The target is NrdH-redoxin from the Parcubacteria group.

Target sequence: MEQNKIEQKHKVIVYTTPTCPYCVTLKAFLDEHQIPYEHKDASDPQVQQEMFVKCQCFSVPVIDIDGKIIVGFNRQEICTALDIKE

Starting nanobody, numbered sequentially along the chain: QVQLVESGGGLVQPGGSLRLSCAASGFTFSSTFMSWVRQAPGEGFEWVSSISTDGRTADGDSAKGRFTTSRDDAKNTLYLQMSNLQPEDTGVYYCATMRFGAHGPEFDSWGQGTQVTVSS

This is the structural model for those sequences.
């Protein structure tokens, strides 16, 4: 019950499209490390507007970790933001 | 059917100004991110600028400080105001719909372009 909430350390949002290879890699990385995340589809105009406000970019994937915006699959920055040691 | 028609190109002297228009139809313009892209003779395409649905812009290096992108959703029209034009700005200018891509913007539908020539 309440203990299940304690195990979630980060608020993670990922922005992807179906045709983006690095988006598949990002999701696989997060799944491998058992990081829960919310997925948003960057082909949706409202999601595009949200992404542009957050990153001033037109790229996928984008990952938002506790408000920190990382553009692309930058493994080192993502690991740092998620407290993952490799 | 998506249609994009650019106009307003022409011959201008260095240092001059020009305003391009793009008339859009066949899609919901107000819900679509739009871009200007250009191609110099014998060159590849260069992203000039993009504009979001609420009018915020992002500019390529060549456009910063000189070009202003705007949109009028009531008229389904995209604009590019160009100032201090130089010979390097010569090319065909295209209006395009865009989507987010792995390496930045990707352009789905294009107009036929309007020629801008900057020459003394």
């Amino acid at each position: 019950m309440e203990q299940n909430k304690i195990e979630q350390k980060h608020k993670v949002i990922v922005y992807t499209t179906p045709t983006c290879p690095y988006c598949v890699t990002l999701k696989a990385f997060l799944d491998e490390h058992q990081i829960p995340y919310e997925h948003k589809d960057a082909s949706d105009p409202q999601v595009q507007q949200e992404m542009f406000v957050k990153c001033q970019c037109f790229s996928v994937p984008v990952i938002d970790i506790d408000g920190k915006i990382i553009v692309g699959f930058n493994r080192q920055e993502i690991c740092t933001a998620l407290d993952i040691k490799e | 059917q998506v249609q994009l028609v650019e106009s307003g190109g022409g011959l201008v002297q260095p240092g001059g100004s020009l305003r391009l228009s793009c008339a859009a139809s066949g899609f919901t313009f107000s819900s679509t991110f739009m871009s200007w892209v250009r191609q110099a003779p014998g060159e590849g395409f260069e992203w000039v600028s993009s504009i979001s649905t609420d009018g915020r812009t992002a500019d390529g290096d060549s456009a910063k400080g000189r070009f202003t992108t705007s949109r009028d959703d009531a008229k389904n029209t995209l604009y590019l105001q160009m100032s201090n034009l130089q010979p390097e700005d010569t090319g065909v200018y295209y209006c395009a719909t865009m989507r987010f891509g792995a390496h930045g913007p990707e352009f789905d539908s294009w107009g036929q372009g309007t020629q801008v020539t900057v020459s003394s």

All structures and outcomes here come from computation, and none has been measured in an experiment.

Per the model, binding after F33H drops sharply relative to the parent sequence, which at this point is the starting nanobody. The binder's Phe33, in CDR1, lies against the target's Gln48, Gln49, Phe52 and Phe58. Histidine keeps a flat ring but is smaller and more polar, probably a poor exchange beside two phenylalanines. The mutant cannot be placed on the target with confidence, so its own contacts are unknown. Phe33 stays.

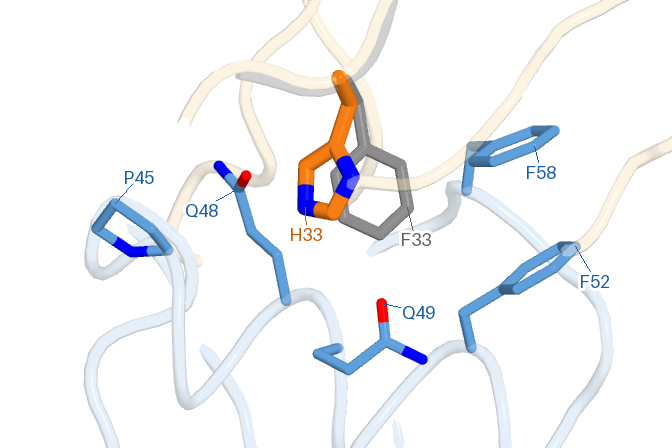
F33H overlaid on the parent's pose, with the old side chain in gray, the new one in orange and the target's Pro45, Gln48, Gln49, Phe52 and Phe58 in blue. Throughout, dashed lines are the polar contacts of just the one model drawn; the text counts only contacts that most of the models share.

G101Y probably leaves the binder holding the target far less tightly. In the parent, Gly101 of CDR3 forms backbone-to-backbone hydrogen bonds with the target's Phe58 and Val60, while the mutant has no dependable predicted position. Such bonds need the two main chains to come close, which is easy for a residue without a side chain. A tyrosine may obstruct that approach or change the shape of the loop. The glycine is kept.

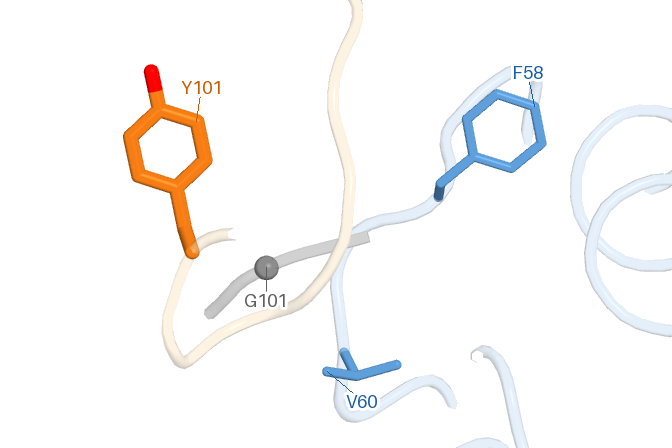
G101Y with the target's Phe58 and Val60.

In the F33Y mutant, the binder's predicted hold on the target is much weaker. Tyrosine adds only a hydroxyl to the ring that meets the target's Gln48, Gln49, Phe52 and Phe58, yet the model no longer settles on a binding arrangement. A buried hydroxyl needs both room and a hydrogen-bond partner, and this site may offer neither. Together with the histidine result, this suggests that aromatic character alone is not enough, and Phe33 remains.

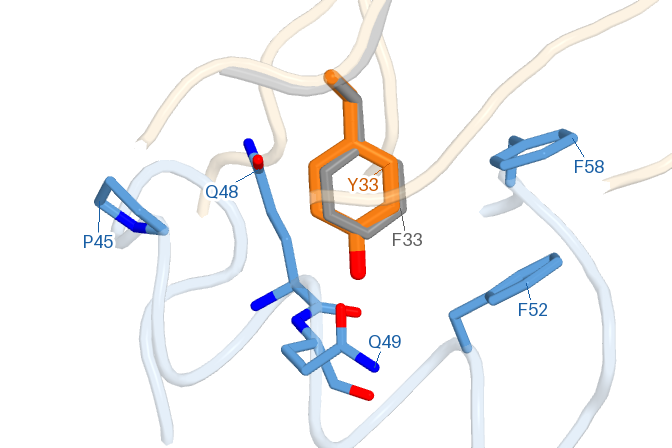
F33Y overlaid on the parent's pose, beside the target's Pro45, Gln48, Gln49, Phe52 and Phe58.

S31N, when compared with the parent sequence, produces tighter predicted binding. The binder's Ser31, in CDR1, only grazes the target's Pro45, and Asn31 does the same. Asparagine is a little longer and still polar, a reasonable match for the edge of an interface, but the contacts show no clear reason for the gain. S31N becomes part of the parent sequence.

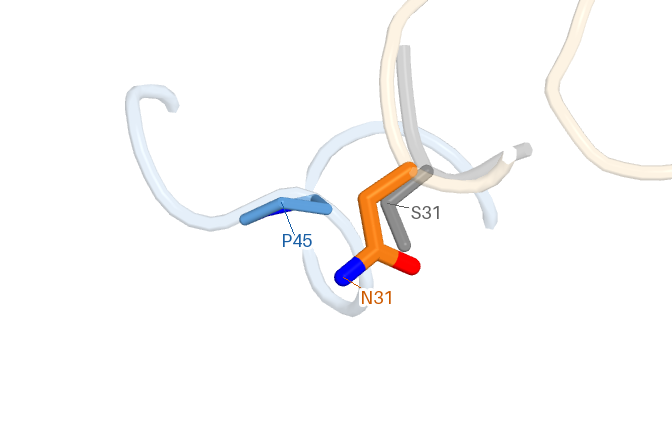
S31N next to the target's Pro45.

For the R56N mutant, the computed verdict is an impaired binder. Arg56, in the binder's CDR2, rests against the target's Phe52, and so does the asparagine that replaces it. The partner is the same, but arginine has a long hydrocarbon stem and a flat, positively charged tip, both well suited to an aromatic ring. The shorter, neutral asparagine probably covers that ring less effectively. Arg56 is retained.

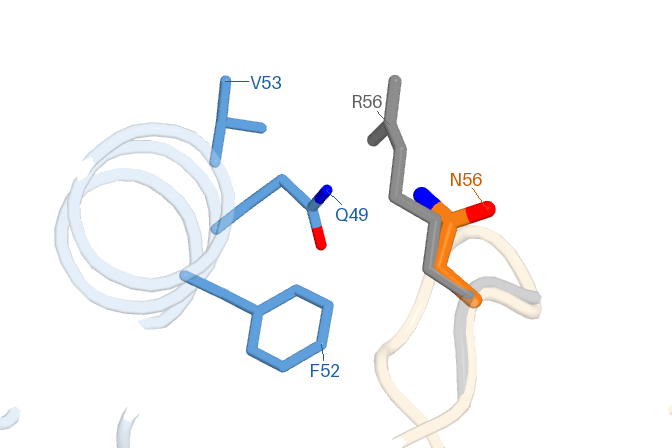
R56N with the target's Gln49, Phe52 and Val53.

For this binder, A102K is predicted to hinder binding severely. Ala102 in CDR3 makes only a glancing contact with the target's Val60, and with lysine there the complex has no reliable modelled arrangement. A light contact does not mean that a position is free to change. This one directly follows the binder's Gly101, so a long, charged side chain may disturb the backbone pairing next door. The parent keeps its alanine.

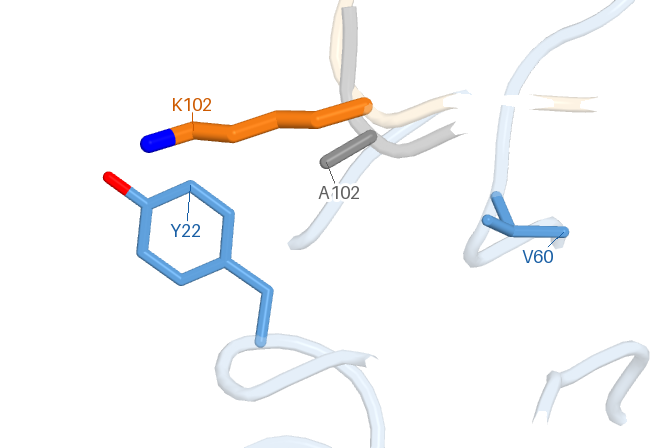
A102K with the target's Tyr22 and Val60.

Modelled binding after N31W falls far below that of the parent sequence. The binder's Asn31 just brushes the target's Pro45. Aromatic rings often stack well against proline, but the tryptophan mutant cannot be positioned with any certainty. The largest side chain may simply be too much for a spot that accommodates serine and asparagine. Asn31 stays.

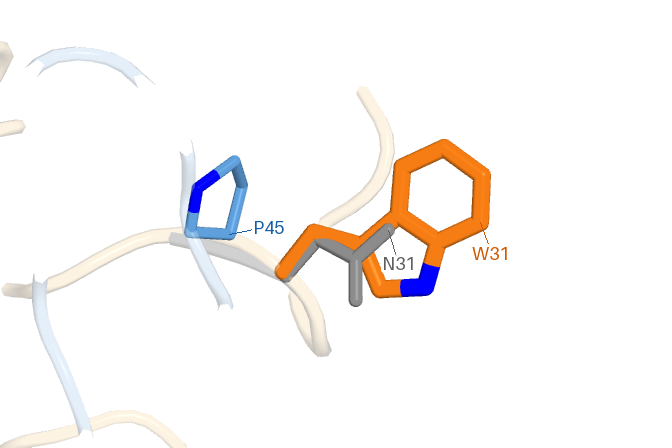
N31W overlaid on the parent's pose, near the target's Pro45.

A58K is expected to leave the binder gripping the target far more tightly. Ala58, in the binder's CDR2, sits against the target's Phe52 and Phe58. Lysine keeps both contacts and adds a hydrogen bond to the backbone of the target's Gln56. The gain plausibly comes from using both parts of the side chain: the hydrocarbon stem can lie along the rings while the amino group reaches a polar partner beyond the range of alanine. A58K joins S31N in the parent sequence.

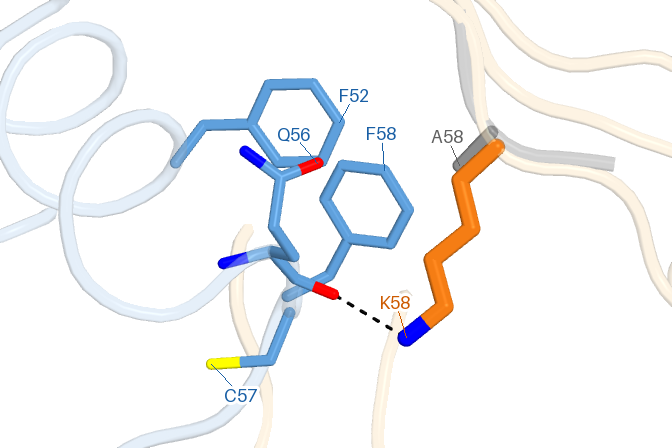
A58K with the target's Phe52, Gln56, Cys57 and Phe58.

In the G104L mutant, the computed hold on the target is much weaker. The backbone of the binder's Gly104, in CDR3, forms a hydrogen bond with the target's Ser59. Leu104 makes no consistent contact with the target, and a backbone bond to Ser59 comes from the binder's His103 instead. That switch suggests the loop has rearranged, perhaps because leucine cannot adopt the backbone angles open to glycine. The substitute bond does not make up for the change, and Gly104 is kept.

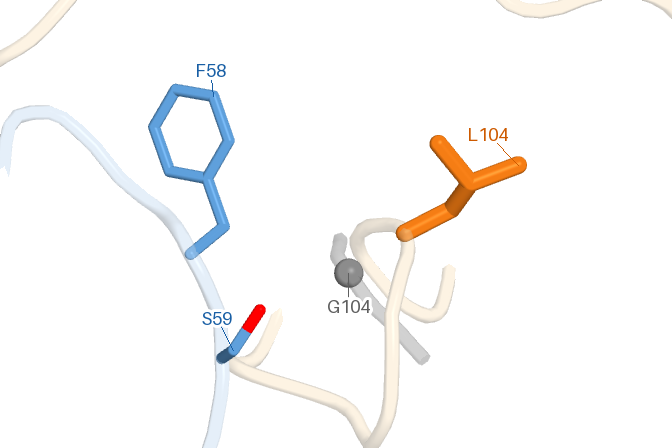
G104L with the target's Phe58 and Ser59.

Compared with the parent sequence, N31Y produces far looser predicted binding. In the current parent, the binder's Asn31 has settled more fully against the target's Pro45, whereas the tyrosine mutant yields no trustworthy placement. Tyrosine thus goes the same way as tryptophan, which strengthens the inference that a large ring does not fit at this edge. Asn31 remains.

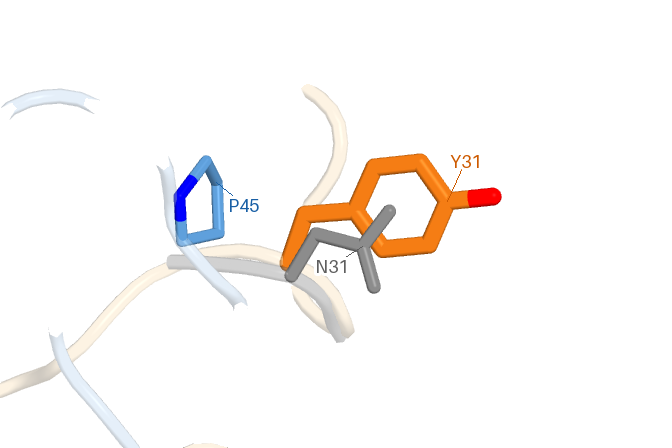
N31Y beside the target's Pro45.

For F33H, now tested in the parent carrying S31N+A58K, the modelled verdict is a badly impaired binder. The binder's Phe33 still contacts the target's Gln48, Gln49, Phe52 and Phe58, and histidine again leaves the position of the binder unresolved. The gains made elsewhere evidently do not compensate for changing this ring, so it stays.

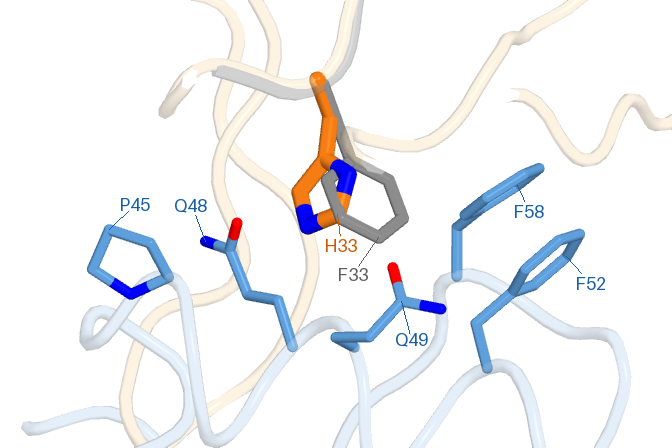
F33H overlaid on the updated parent's pose, with the target's Pro45, Gln48, Gln49, Phe52 and Phe58.

For this binder, S50Q is a major hindrance to predicted binding. Ser50, in CDR2, lies against the target's Phe58, a ring also surrounded by the binder's Phe33, Trp47, Lys58, Met98, Phe100 and Pro105. The glutamine mutant gives no convincing complex. A small residue here probably leaves room for the target's ring, and a longer polar one would compete for that space. Ser50 is retained.

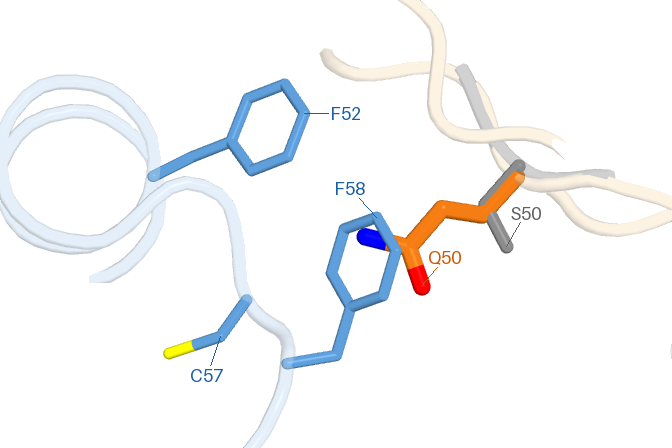
S50Q overlaid on the parent's pose, with the target's Phe52, Cys57 and Phe58.

Per the model, binding after T53L moves upward relative to the parent sequence. Thr53, in the binder's CDR2, hydrogen-bonds to the target's Gln49. Leu53 has no hydroxyl, but it bonds to Gln49 through its backbone, and its side chain nestles against both Pro45 and Gln49 of the target. The likely benefit is added nonpolar contact with the helix while a polar link survives. The parent sequence now carries S31N+T53L+A58K.

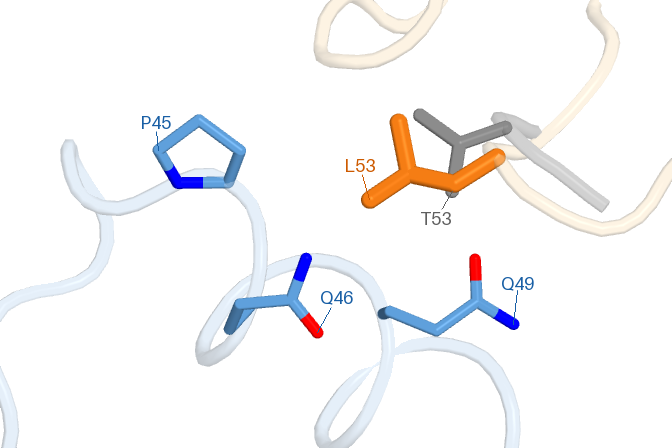
T53L with the target's Pro45, Gln46 and Gln49.

F100R probably leaves the binder attached much less tightly. Phe100, in CDR3, presses against the target's Gln48, Met51, Phe58 and Ser59, and the arginine mutant cannot be located reliably on the target. Methionine and phenylalanine make a greasy surface that suits a nonpolar ring. Arginine would bring a charge into it, with no acidic residue among those partners to offset the cost of burial. Phe100 stays.

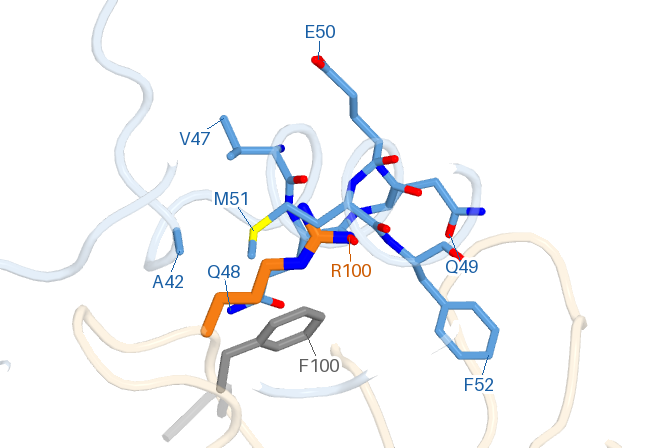
F100R overlaid on the parent's pose, with target residues including Gln48, Met51 and Phe52.

In the L53F mutant, the binder's expected hold on the target is weaker. Like leucine, Phe53 contacts the target's Pro45 and Gln49, but the backbone hydrogen bond to Gln49 disappears. Farther away, the binder's Phe100 loses its contact with the target's Ser59. The larger, stiffer ring may shift the binder enough to cost both interactions, so more hydrophobic bulk is not automatically better. Leu53 is kept.

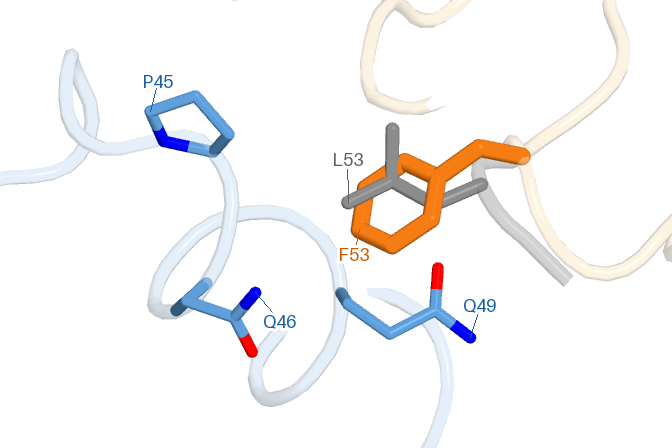
L53F with the target's Pro45, Gln46 and Gln49.

S52L, set against the parent sequence, produces much looser computed binding. In this parent, Ser52 of CDR2 touches the target's Phe52, and leucine extends that reach to the target's Gln49 and Phe58 as well. Its neighbours pay for this: the binder's Phe33 and Arg56 both lose contact with the target's Phe52, and the binder's Asp54 loses its hydrogen bond to Gln49. Leucine appears to act as a wedge, which shows why a mutation has to be judged across the whole interface. Ser52 remains.

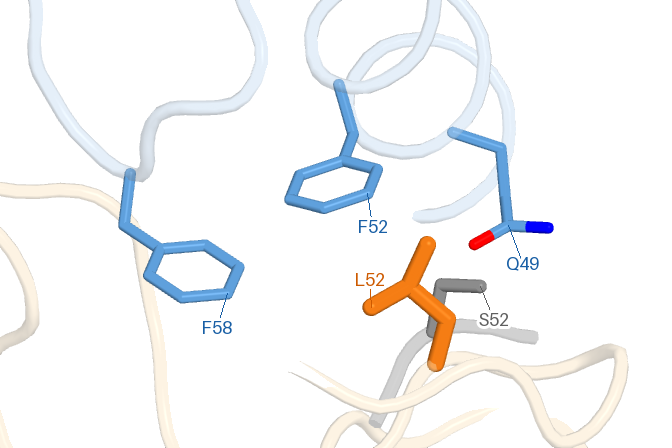
S52L with the target's Gln49, Phe52 and Phe58.

For the F33S mutant, the predicted verdict is a severely impaired binder. Serine removes the ring that spans the target's Gln48, Gln49, Phe52 and Phe58, probably leaving a gap, and no well-defined complex emerges. Histidine, tyrosine and serine differ widely in size, but all are more polar than phenylalanine and all fare badly. The position seems to need a nonpolar side chain that fits closely, and Phe33 is retained.

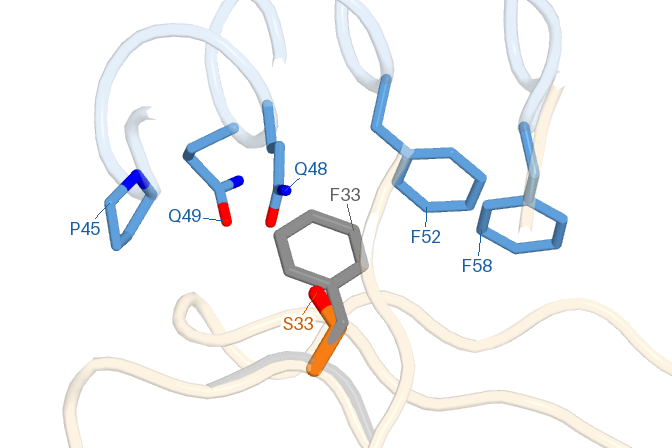
F33S overlaid on the parent's pose, with the target's Pro45, Gln48, Gln49, Phe52 and Phe58.

For this binder, R99G is computed to hinder binding greatly. Arg99, in CDR3, has no lasting contact with the target, and Gly99 merely skims the target's Gln48, so the contacts do not explain the loss. One possibility is that arginine supports the loop between the binder's Met98 and Phe100, both of which meet the target, and that glycine makes this stretch too flexible. Arg99 stays.

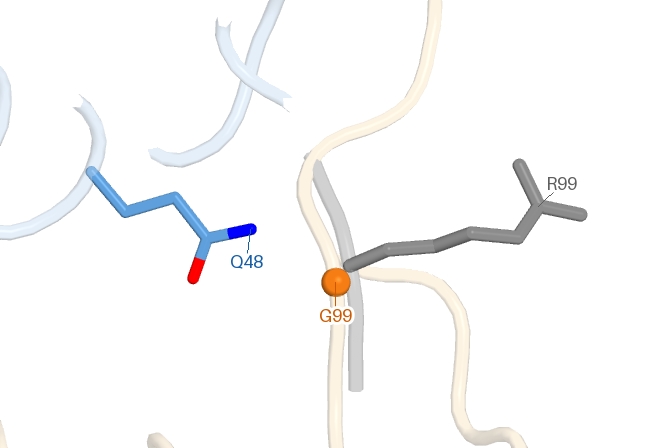
R99G near the target's Gln48.

Predicted binding after D54S moves downward relative to the parent sequence. The binder's Asp54, in CDR2, forms a hydrogen bond with the target's Gln49, and Ser54 forms one too. The contact itself therefore does not account for the difference, although a charged carboxylate may be a stronger partner for the glutamine amide than a neutral hydroxyl. Asp54 is kept.

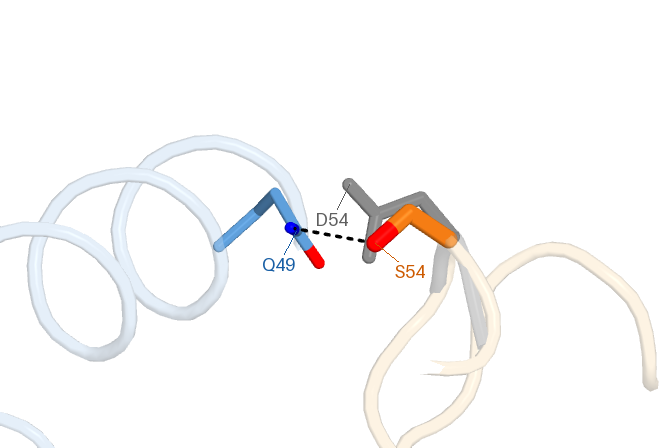
D54S with the target's Gln49.

The best design is the nanobody carrying S31N+T53L+A58K. It is predicted to bind far better than the starting sequence, and its interface is modelled with confidence.

Final sequence: QVQLVESGGGLVQPGGSLRLSCAASGFTFSNTFMSWVRQAPGEGFEWVSSISLDGRTKDGDSAKGRFTTSRDDAKNTLYLQMSNLQPEDTGVYYCATMRFGAHGPEFDSWGQGTQVTVSS

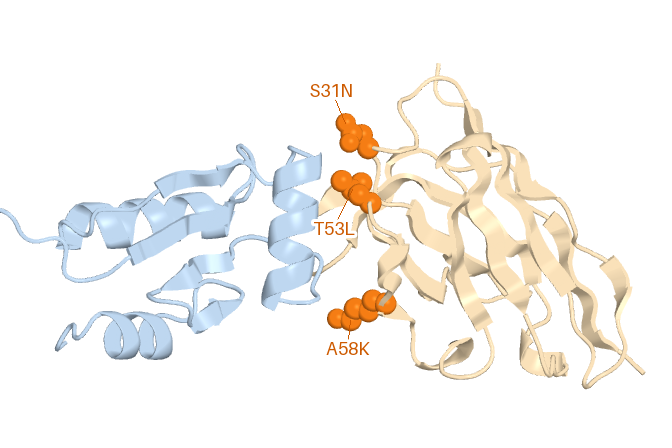
The whole final complex, with the target in pale blue, the binder in pale orange and the side chains that differ from the start as orange spheres.

The predictions favor a binder that encloses the target's Phe52 and Phe58 in a close-fitting, largely nonpolar surface. The binder's Phe33 meets both rings, and its Phe100 covers the target's Phe58 and Met51. Both are best left as phenylalanine among the residues tried. The binder's Trp47, Met98 and Pro105 complete the surroundings of the target's Phe58, though they were not varied. Long, positively charged side chains are favored at binder positions 56 and 58, where arginine lies against the target's Phe52 and lysine touches both rings while bonding to the backbone of the target's Gln56.

Along the target's helix, the model prefers a modest polar residue, asparagine, at binder position 31 beside Pro45. It favors leucine at 53, which covers Pro45 and Gln49 and keeps a backbone bond, and aspartate at 54 as a partner for Gln49. Against the target's loop from Phe58 to Val60, it favors glycine at binder positions 101 and 104, whose backbones make the hydrogen bonds, along with the existing Ala102 and Arg99.

The changes to avoid, on these predictions, are polar or charged replacements for the binder's Phe33 and Phe100, large rings at 31 and 53, shorter neutral residues at 54 and 56, and glycine at 99. Added bulk is strongly disfavored at binder positions 50, 52, 101, 102 and 104, where small residues appear to let the two proteins fit closely together.